Designing a minibinder against a bacterial RidA family protein

The starting design is a 94-residue minibinder that lays its third strand alongside a strand near the N-terminus of its target, a bacterial RidA family protein.

Target sequence: MLHYSQAVRIGDRVEISGQGGWNDDLVVAADLEDEIAQAFRNVERILSTAGASWANVVHVNSYHVGGFPPVVNETMAALFRRYMPDHAPIWTQIGVDALGLPEMRIEIRVTAIVR

Starting design: GLTDEEFAAGLMAYLASLSNAELEAYRGDLDALKDAIRAKADELDPDMEILDIDADIEEGPGYYDVVVDMDVRDDSGAPPVKIILVLMLPKKPN

Structure prediction before any mutation:
């Protein structure tokens, strides 16, 4: 049984657990671009519970299964521009062998600062 | 007294310790949950004052989602600090 929090806010700082591209039934989207987009929506949802949004994001860590074919960075860049049109966070992306669900190809965690 | 981080961690541990029956009862009585959180907060750090608190519990398949939103102030004279705890608590086995 997993024991962890989805988000914590202390003052202006919000930290979230990593979000995958799953729907509310924990089904990962079949298409990779759709999975990445869903992960961004899931990040937005968790941030909003803590009174934040992608506009507040200063640091992104993304973890990828299957390496970095061009669609990965093209999709990430398009979504960064869509969700964060007025700033860019620091970003580290890392290739990994597996994530928490067998079908996952991306996980994203962020730090946000609410002003 | 505790740092804000230690205080938040203590409340998260308390919420995670609640049984399925307790979480279900609090889901039907959020004022009781808020009172329990205030009581636990006083045990953790009597110098930390909760100025305002909201709480919610939603039931999902095999878990409870718990959100606690509070403004707190210690006795240092510093301005109030927002603390929000967002937990997904898997239902404990019978």
């Amino acid at each position: 049984m997993l024991h962890y929090s989805q988000a914590v806010r202390i003052g202006d700082r919000v930290e979230i657990s990593g979000q995958g591209g799953w729907n509310d039934d924990l089904v990962v989207a079949a298409d990779l671009e759709d999975e990445i987009a869903q992960a961004f929506r899931n990040v937005e949802r968790i941030l909003s519970t803590a009174g934040a949004s992608w506009a507040n994001v200063v640091h992104v860590n993304s973890y990828h299964v299957g390496g970095f074919p061009p669609v990965v960075n093209e999709t990430m860049a398009a979504l960064f521009r869509r969700y964060m049109p007025d700033h860019a966070p620091i970003w580290t992306q890392i290739g990994v062998d597996a994530l928490g669900l067998p079908e996952m190809r991306i996980e994203i965690r962020v730090t946000a600062i609410v002003r | 007294g505790l740092t804000d981080e230690e205080f938040a961690a203590g409340l998260m541990a308390y919420l995670a310790s609640l049984s399925n029956a307790e979480l279900e009862a609090y889901r039907g009585d959020l004022d009781a949950l808020k009172d329990a959180i205030r009581a636990k907060a006083d045990e953790l750090d009597p110098d930390m004052e909760i100025l305002d608190i909201d709480a919610d519990i939603e039931e999902g398949p095999g878990y409870y989602d718990v959100v606690v939103d509070m403004d707190v102030r210690d006795d240092s004279g510093a301005p109030p600090v927002k603390i929000i705890l967002v937990l997904m608590l898997p239902k404990k086995p019978n």

The binder's Lys82, Ile84 and Val86 form backbone hydrogen bonds along the target stretch from Gln6 to Gly11. The binder's first helix rests against target Val8 and Ile10, while its Pro90 and Pro93 meet target Met1. All structures and outcomes here are computed predictions, untested by experiment.

1. What happens when the binder's methionine 48 and glycine 60 both change to lysine? Both sit in loops, with no lasting contact with the target. The predicted effect is positive, and this variant becomes the incumbent, the design on which further substitutions are made. Neither lysine settles against the target, so the contacts do not explain the gain.

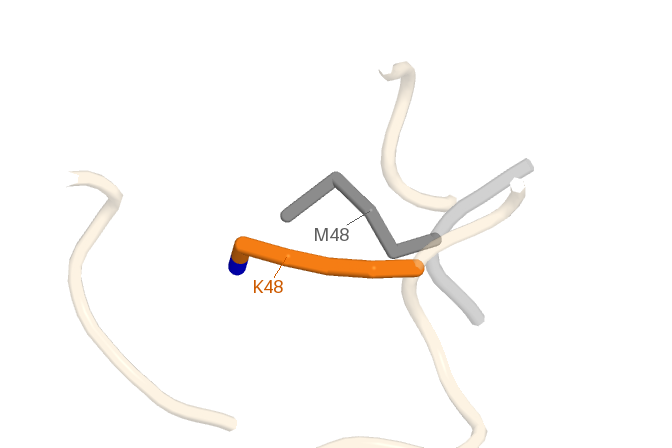
Methionine 48 to lysine, with the old side chain gray and the new one orange; target residues, blue in close-ups, are too distant to appear here. In every panel, a dashed line is a polar contact in that particular model; the discussion ignores those that don't recur across predictions.

2. How does the design fare with aspartate 4 to isoleucine and methionine 88 to isoleucine? Asp4, in the first helix, touches target Ile10, and Met88, in the third strand, lies against target Tyr4. The modelled interface deteriorates sharply, and the incumbent stays. Ile4 still touches target Ile10, but Ile88 meets target Gln6 in place of Tyr4. A shorter, branched side chain may lack methionine's reach, though either substitution could be responsible.

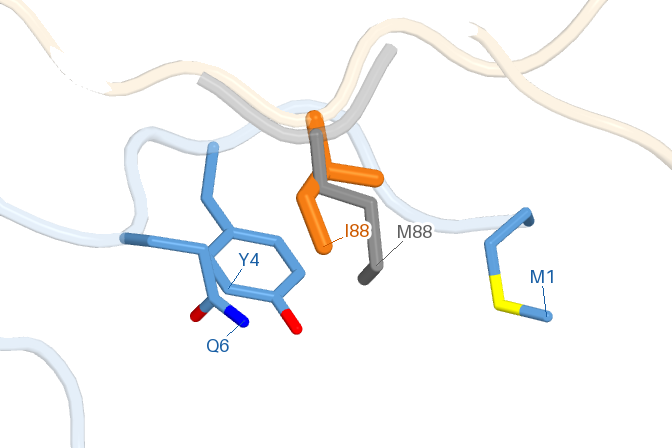
Methionine 88 to isoleucine, with target Met1, Tyr4 and Gln6.

3. What follows from alanine 8 to isoleucine and leucine 87 to glutamate? Ala8, in the first helix, rests on target Ile10, while Leu87, in the third strand, grazes target Ser5 and Gln6. The variant is predicted to bind worse and is dropped. Ile8 reaches target Val8 as well as Ile10, Glu87 hydrogen-bonds to target Ser5, and Val86 gains contact with target Gln6. Crowding under the helix, or the cost of partly burying a charge, may outweigh these additions.

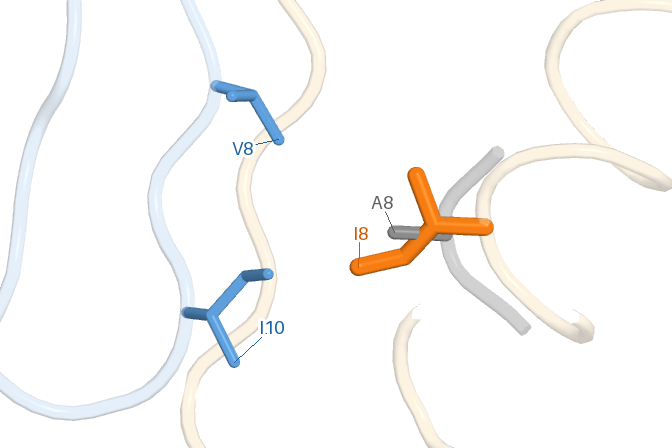
Alanine 8 to isoleucine, with target Val8 and Ile10.

4. What about proline 61 to lysine together with glycine 62 to leucine? Neither loop residue has a steady hold on the target. The modelled interaction gets stronger, and both substitutions are kept. Lys61 brushes target Asp25, and Leu62 lies against target Met1. Nearby, Lys60 forms a salt bridge with target Asp24, and Tyr63 hydrogen-bonds to that aspartate's backbone. Proline and glycine strongly influence backbone shape, so replacing them may let the loop present its neighbours to the target.

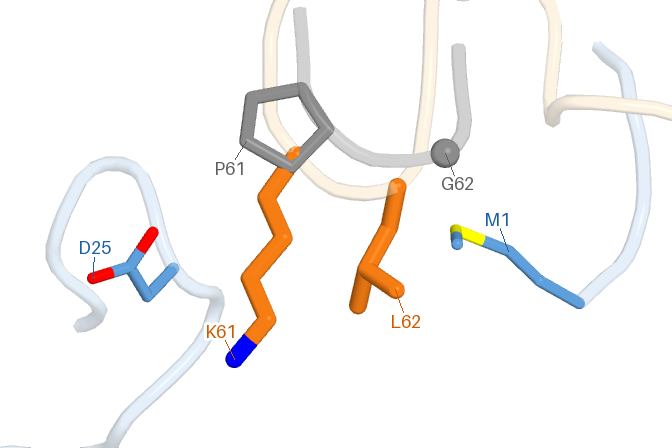
Glycine 62 to leucine and proline 61 to lysine, with target Met1 and Asp25.

5. What is the effect of aspartate 4 to tyrosine and valine 86 to isoleucine? Asp4 now only skims target Ile10. Val86 pairs with the backbone of target Gln6 and Ala7 and rests against target Ala7 and Thr49. The modelled interface improves, making this the incumbent. The binder's new Tyr4 remains peripheral, whereas Ile86 keeps valine's contacts and adds packing against target Gln6 and Ala50. Lys60 also settles against target Asp24. Isoleucine's extra carbon plausibly fills space between the target's strand and helix, although it is not tested alone.

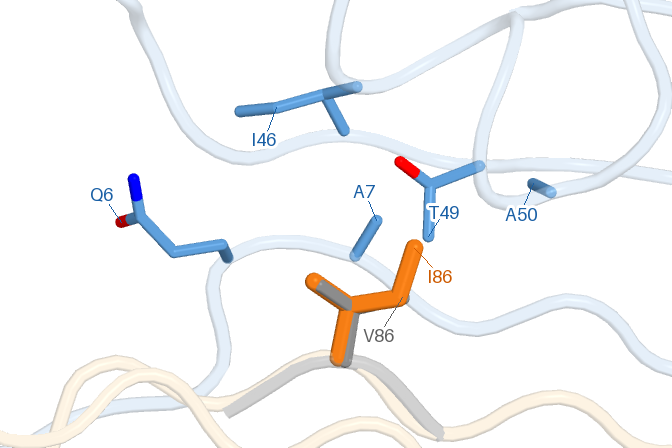
Valine 86 to isoleucine, with target Gln6, Ala7, Ile46, Thr49 and Ala50.

6. What if isoleucine 86 and leucine 89 both change to asparagine? Ile86 spans target Gln6, Ala7, Thr49 and Ala50, and Leu89, farther along the strand, leans on target His3. The pair is predicted to impair binding and is set aside. Asn86 hydrogen-bonds to target Gln6 and Thr49 but loses Ala50, and Asn89 scarcely reaches target His3. Despite some new contacts elsewhere, Tyr63 loses its bond to target Asp24, and Lys60 nears the similarly charged target Arg45. The new polar bonds apparently do not repay the lost packing.

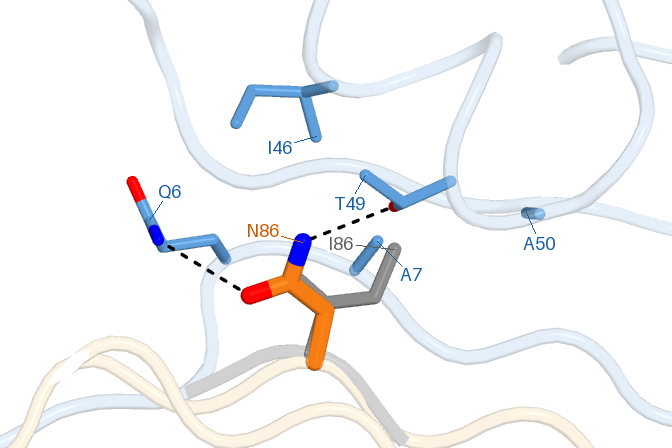
Isoleucine 86 to asparagine, with target Gln6, Ala7, Ile46, Thr49 and Ala50.

7. How do methionine 12 to serine and isoleucine 86 to tyrosine play out? Met12, in the first helix, covers target Val8, while Ile86 bridges the target's strand and helix. The predicted effect is negative, so neither is kept. Ser12 has no stable contact, and Tyr86 reaches target Ile46 but gives up Ala50. The uncovered valine, a poorly fitting ring, or both could account for the decline.

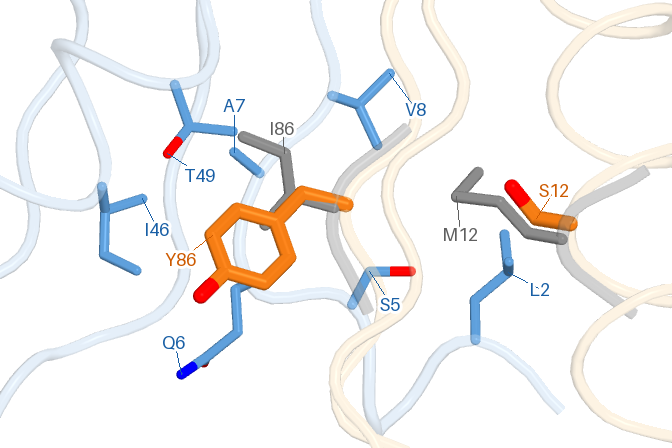
Isoleucine 86 to tyrosine and methionine 12 to serine, with target residues including Gln6, Ala7, Val8, Ile46 and Thr49.

8. What comes of lysine 82 to threonine and leucine 87 to tyrosine? In the third strand, Lys82 lies along target Arg9 and bonds to the backbone of target Gly11, while Leu87 touches target Ser5. The modelled interaction gets much weaker, and the incumbent stands. Thr82 preserves lysine's contacts. Tyr87 adds contact with target Tyr4, but Met88 loses its packing there, suggesting that the new ring displaces a more useful partner.

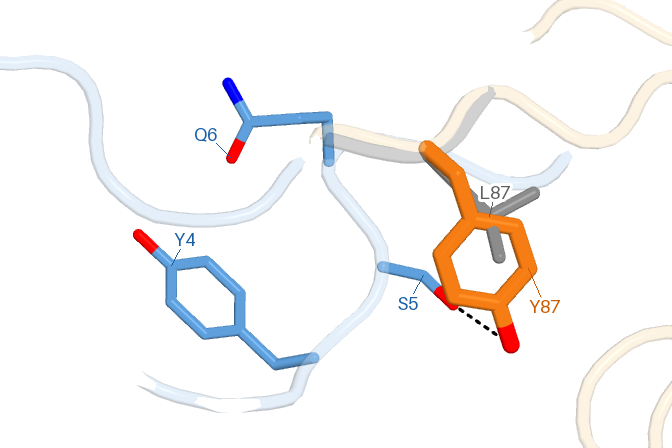
Leucine 87 to tyrosine, with target Tyr4, Ser5 and Gln6.

9. What happens if lysine 82 and methionine 88 both change to tyrosine? Lys82 contacts target Arg9 and Gly11. Met88 nestles against target Tyr4 and Gln6 and shares a backbone hydrogen bond with that tyrosine. This variant is predicted to bind far worse and is discarded. Tyr82 keeps the same partners, but Tyr88 retains only target Gln6, and Lys60 loses its packing against target Asp24. A rigid ring at position 88 may loosen this end of the strand pairing.

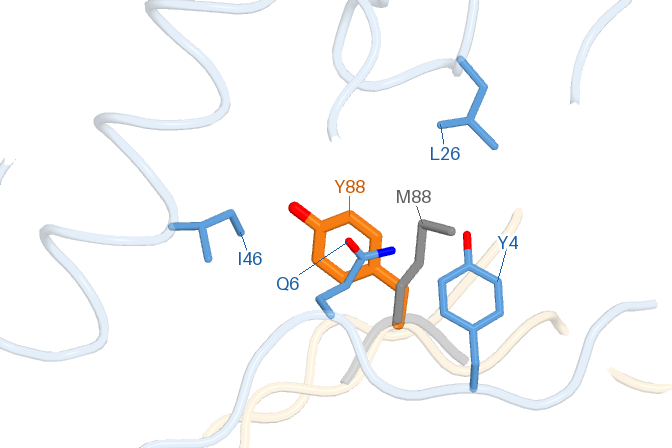
Methionine 88 to tyrosine, with target Tyr4, Gln6, Leu26 and Ile46.

10. Where do isoleucine 86 to leucine and methionine 88 to glutamate lead? Ile86 touches target Gln6, Ala7, Thr49 and Ala50, and Met88 holds target Tyr4 and Gln6. The predicted effect is strongly negative, leaving the incumbent in place. Leu86 keeps the backbone bonds but packs only against target Ala7 and Thr49. Glu88 hydrogen-bonds to target Gln6 and lets go of Tyr4. Ala16 also parts from target His3, and Lys60 from target Asp24. Branching probably matters at position 86, and nonpolar character at 88, though their effects cannot be separated here.

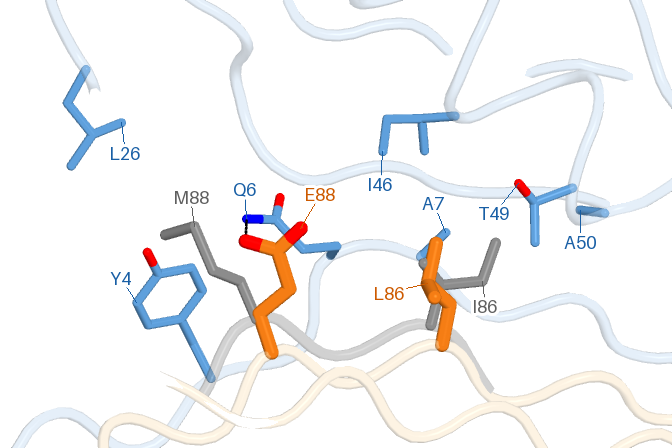
Isoleucine 86 to leucine and methionine 88 to glutamate, with target residues including Tyr4, Gln6, Ala7, Thr49 and Ala50.

11. What about changing lysine 82 and methionine 88 to tryptophan? Lys82 adjoins target Arg9 and Gly11, and Met88 adjoins target Tyr4 and Gln6. The modelled interface deteriorates, and the variant is not kept. Trp82 makes the same contacts as lysine. Trp88 spreads across target Gln6, Trp22 and Leu26 but leaves Tyr4, while Lys60's packing and Tyr63's hydrogen bond at target Asp24 disappear. The added surface seems insufficient to offset these losses.

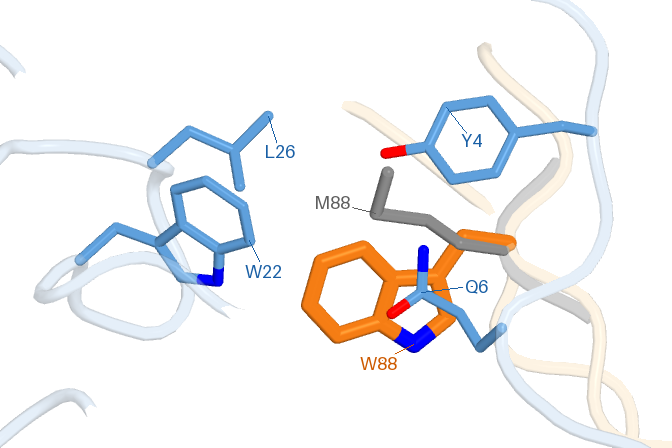
Methionine 88 to tryptophan, with target Tyr4, Gln6, Trp22 and Leu26.

12. How does lysine 60 to aspartate combine with methionine 88 to tyrosine? Lys60 makes the salt bridge to target Asp24, and Met88 engages target Tyr4 and Gln6. Together the substitutions are predicted to impair binding severely, and both are dropped. Asp60 makes no lasting contact, Tyr63 loses its hydrogen bond, and Tyr88 again keeps only target Gln6. Repulsion between the aspartates may compound the loss of target Tyr4.

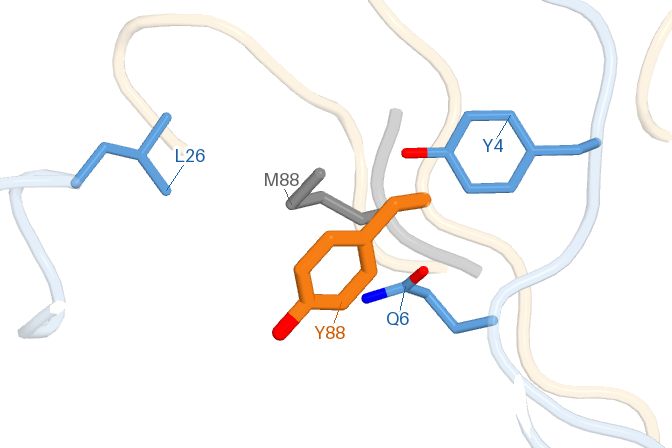
Methionine 88 to tyrosine, with target Tyr4, Gln6 and Leu26.

13. What results from glutamate 5 to isoleucine and isoleucine 86 to serine? Glu5, in the first helix, rests on target Ile10, and Ile86 sits between the target's strand and helix. The modelled interaction becomes far weaker, so the incumbent remains. Ile5 still meets target Ile10. Ser86 keeps the backbone pairing and hydrogen-bonds to target Thr49, but packs only against target Ala7, and Lys60 approaches the positive target Arg45. Serine is probably too small and polar to fill this site.

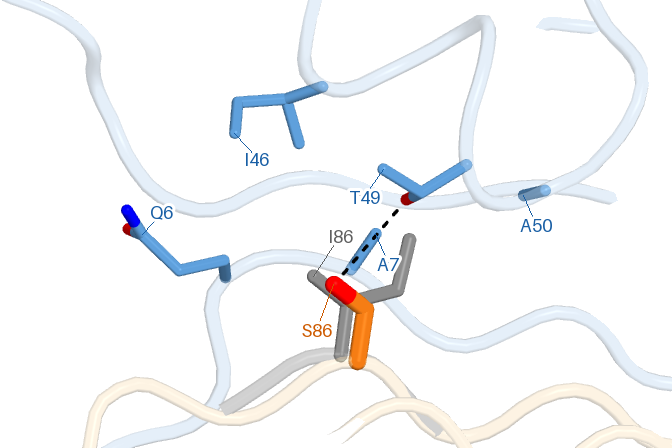
Isoleucine 86 to serine, with target Gln6, Ala7, Ile46, Thr49 and Ala50.

14. What happens with lysine 48 to methionine and arginine 73 to glutamate? Neither Lys48, in a loop, nor Arg73, in the second strand, stays in touch with the target. The predicted effect is neutral, and the incumbent is retained. The new residues also stay clear of the interface. Reversing position 48 at no evident cost hints that Lys60 mattered more in the first variant, though the accompanying substitution leaves this uncertain.

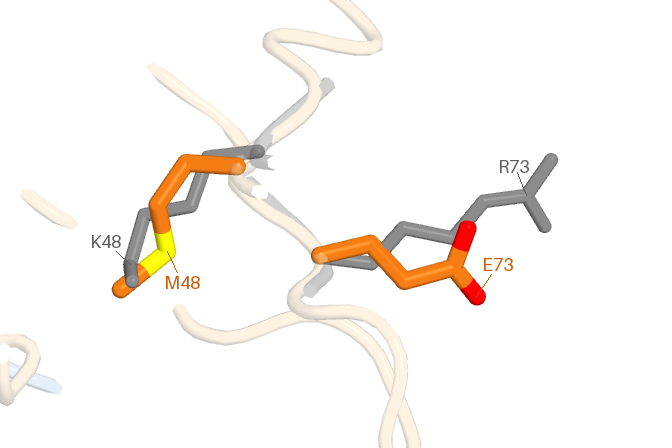
Lysine 48 to methionine and arginine 73 to glutamate, with no target residue near enough to draw.

15. How does the design respond to tyrosine 63 to histidine and proline 90 to glutamine? Tyr63, in the second strand, lies against target Asp24 and Leu26 and bonds to the aspartate's backbone. Pro90, in the third, touches target Met1 and His3. The variant is predicted to bind worse and is set aside. Gln90 adds contact with target Leu2 and a backbone hydrogen bond to target His3, but His63 disengages and Lys60 loses its salt bridge. Tyrosine's longer reach may help hold that patch together.

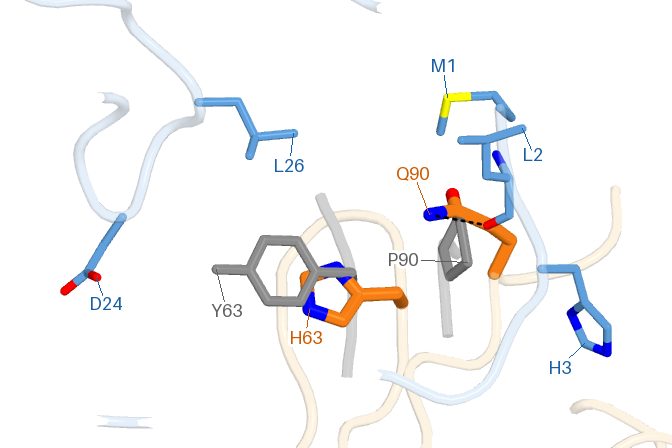
Proline 90 to glutamine and tyrosine 63 to histidine, with target Met1, Leu2, His3, Asp24 and Leu26.

16. What follows from lysine 60 to glutamate and isoleucine 84 to threonine? Lys60 pairs with target Asp24, and Ile84, in the third strand, rests against target Arg9 and Ala50. The modelled interaction gets weaker, and neither substitution is kept. Glu60 loses touch with the target, plausibly through charge repulsion. Thr84 keeps its backbone bond and its contact with target Ala50 but no longer packs against target Arg9, which may add to the cost.

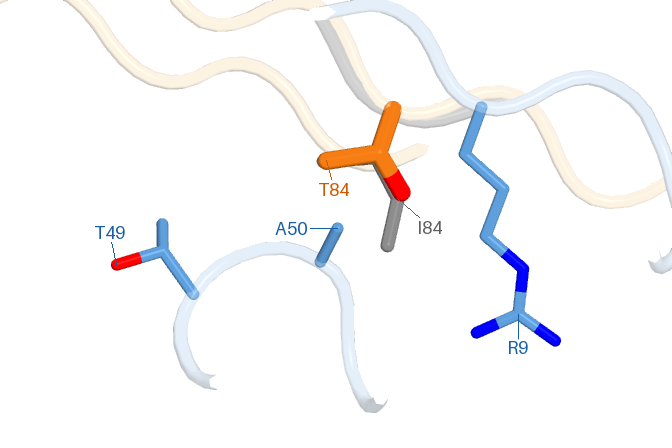
Isoleucine 84 to threonine, with target Arg9, Thr49 and Ala50.

The best design is variant 5, which differs from the start by carrying Tyr4, Lys48, Lys60, Lys61, Leu62 and Ile86. It is predicted to bind far better than the starting design, and its interface is modelled with confidence.

Final design: GLTYEEFAAGLMAYLASLSNAELEAYRGDLDALKDAIRAKADELDPDKEILDIDADIEEKKLYYDVVVDMDVRDDSGAPPVKIILILMLPKKPN

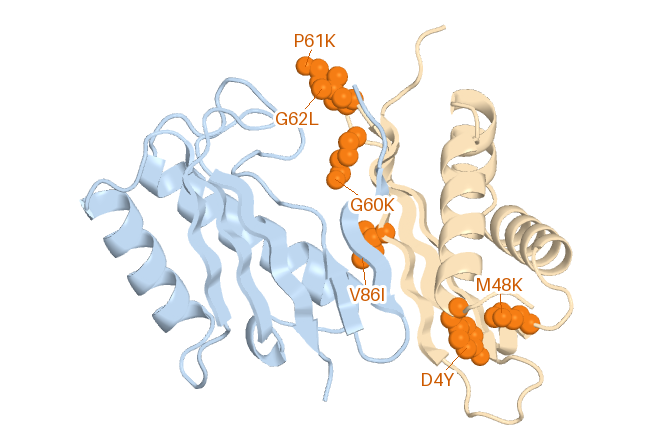
The final complex, with the target pale blue, the binder pale orange and the side chains that differ from the start as orange spheres.

What does this target want from a binder? The predictions favor a strand that pairs with the target's backbone between Tyr4 and Gly11 and carries well-fitted nonpolar side chains. Because the substitutions come in pairs, each position's preference is an inference. Isoleucine suits binder positions 84 and 86, both reaching target Ala50, and flexible methionine suits position 88, where every replacement tried loses target Tyr4. Leu87, Leu89 and Pro90 extend the packing toward the target's N-terminus.

Beside that strand, the predictions favor a helix that covers target Ile10 and Val8 with a small Ala8 and a long Met12. They also favor a second foothold, with a positive charge at binder position 60 facing target Asp24 and tyrosine at 63 against target Asp24 and Leu26. They disfavor acidic residues at 60, polar or aromatic residues and even leucine at 86, glutamate or tyrosine at 87, and new hydrogen bonds gained at the expense of close nonpolar packing.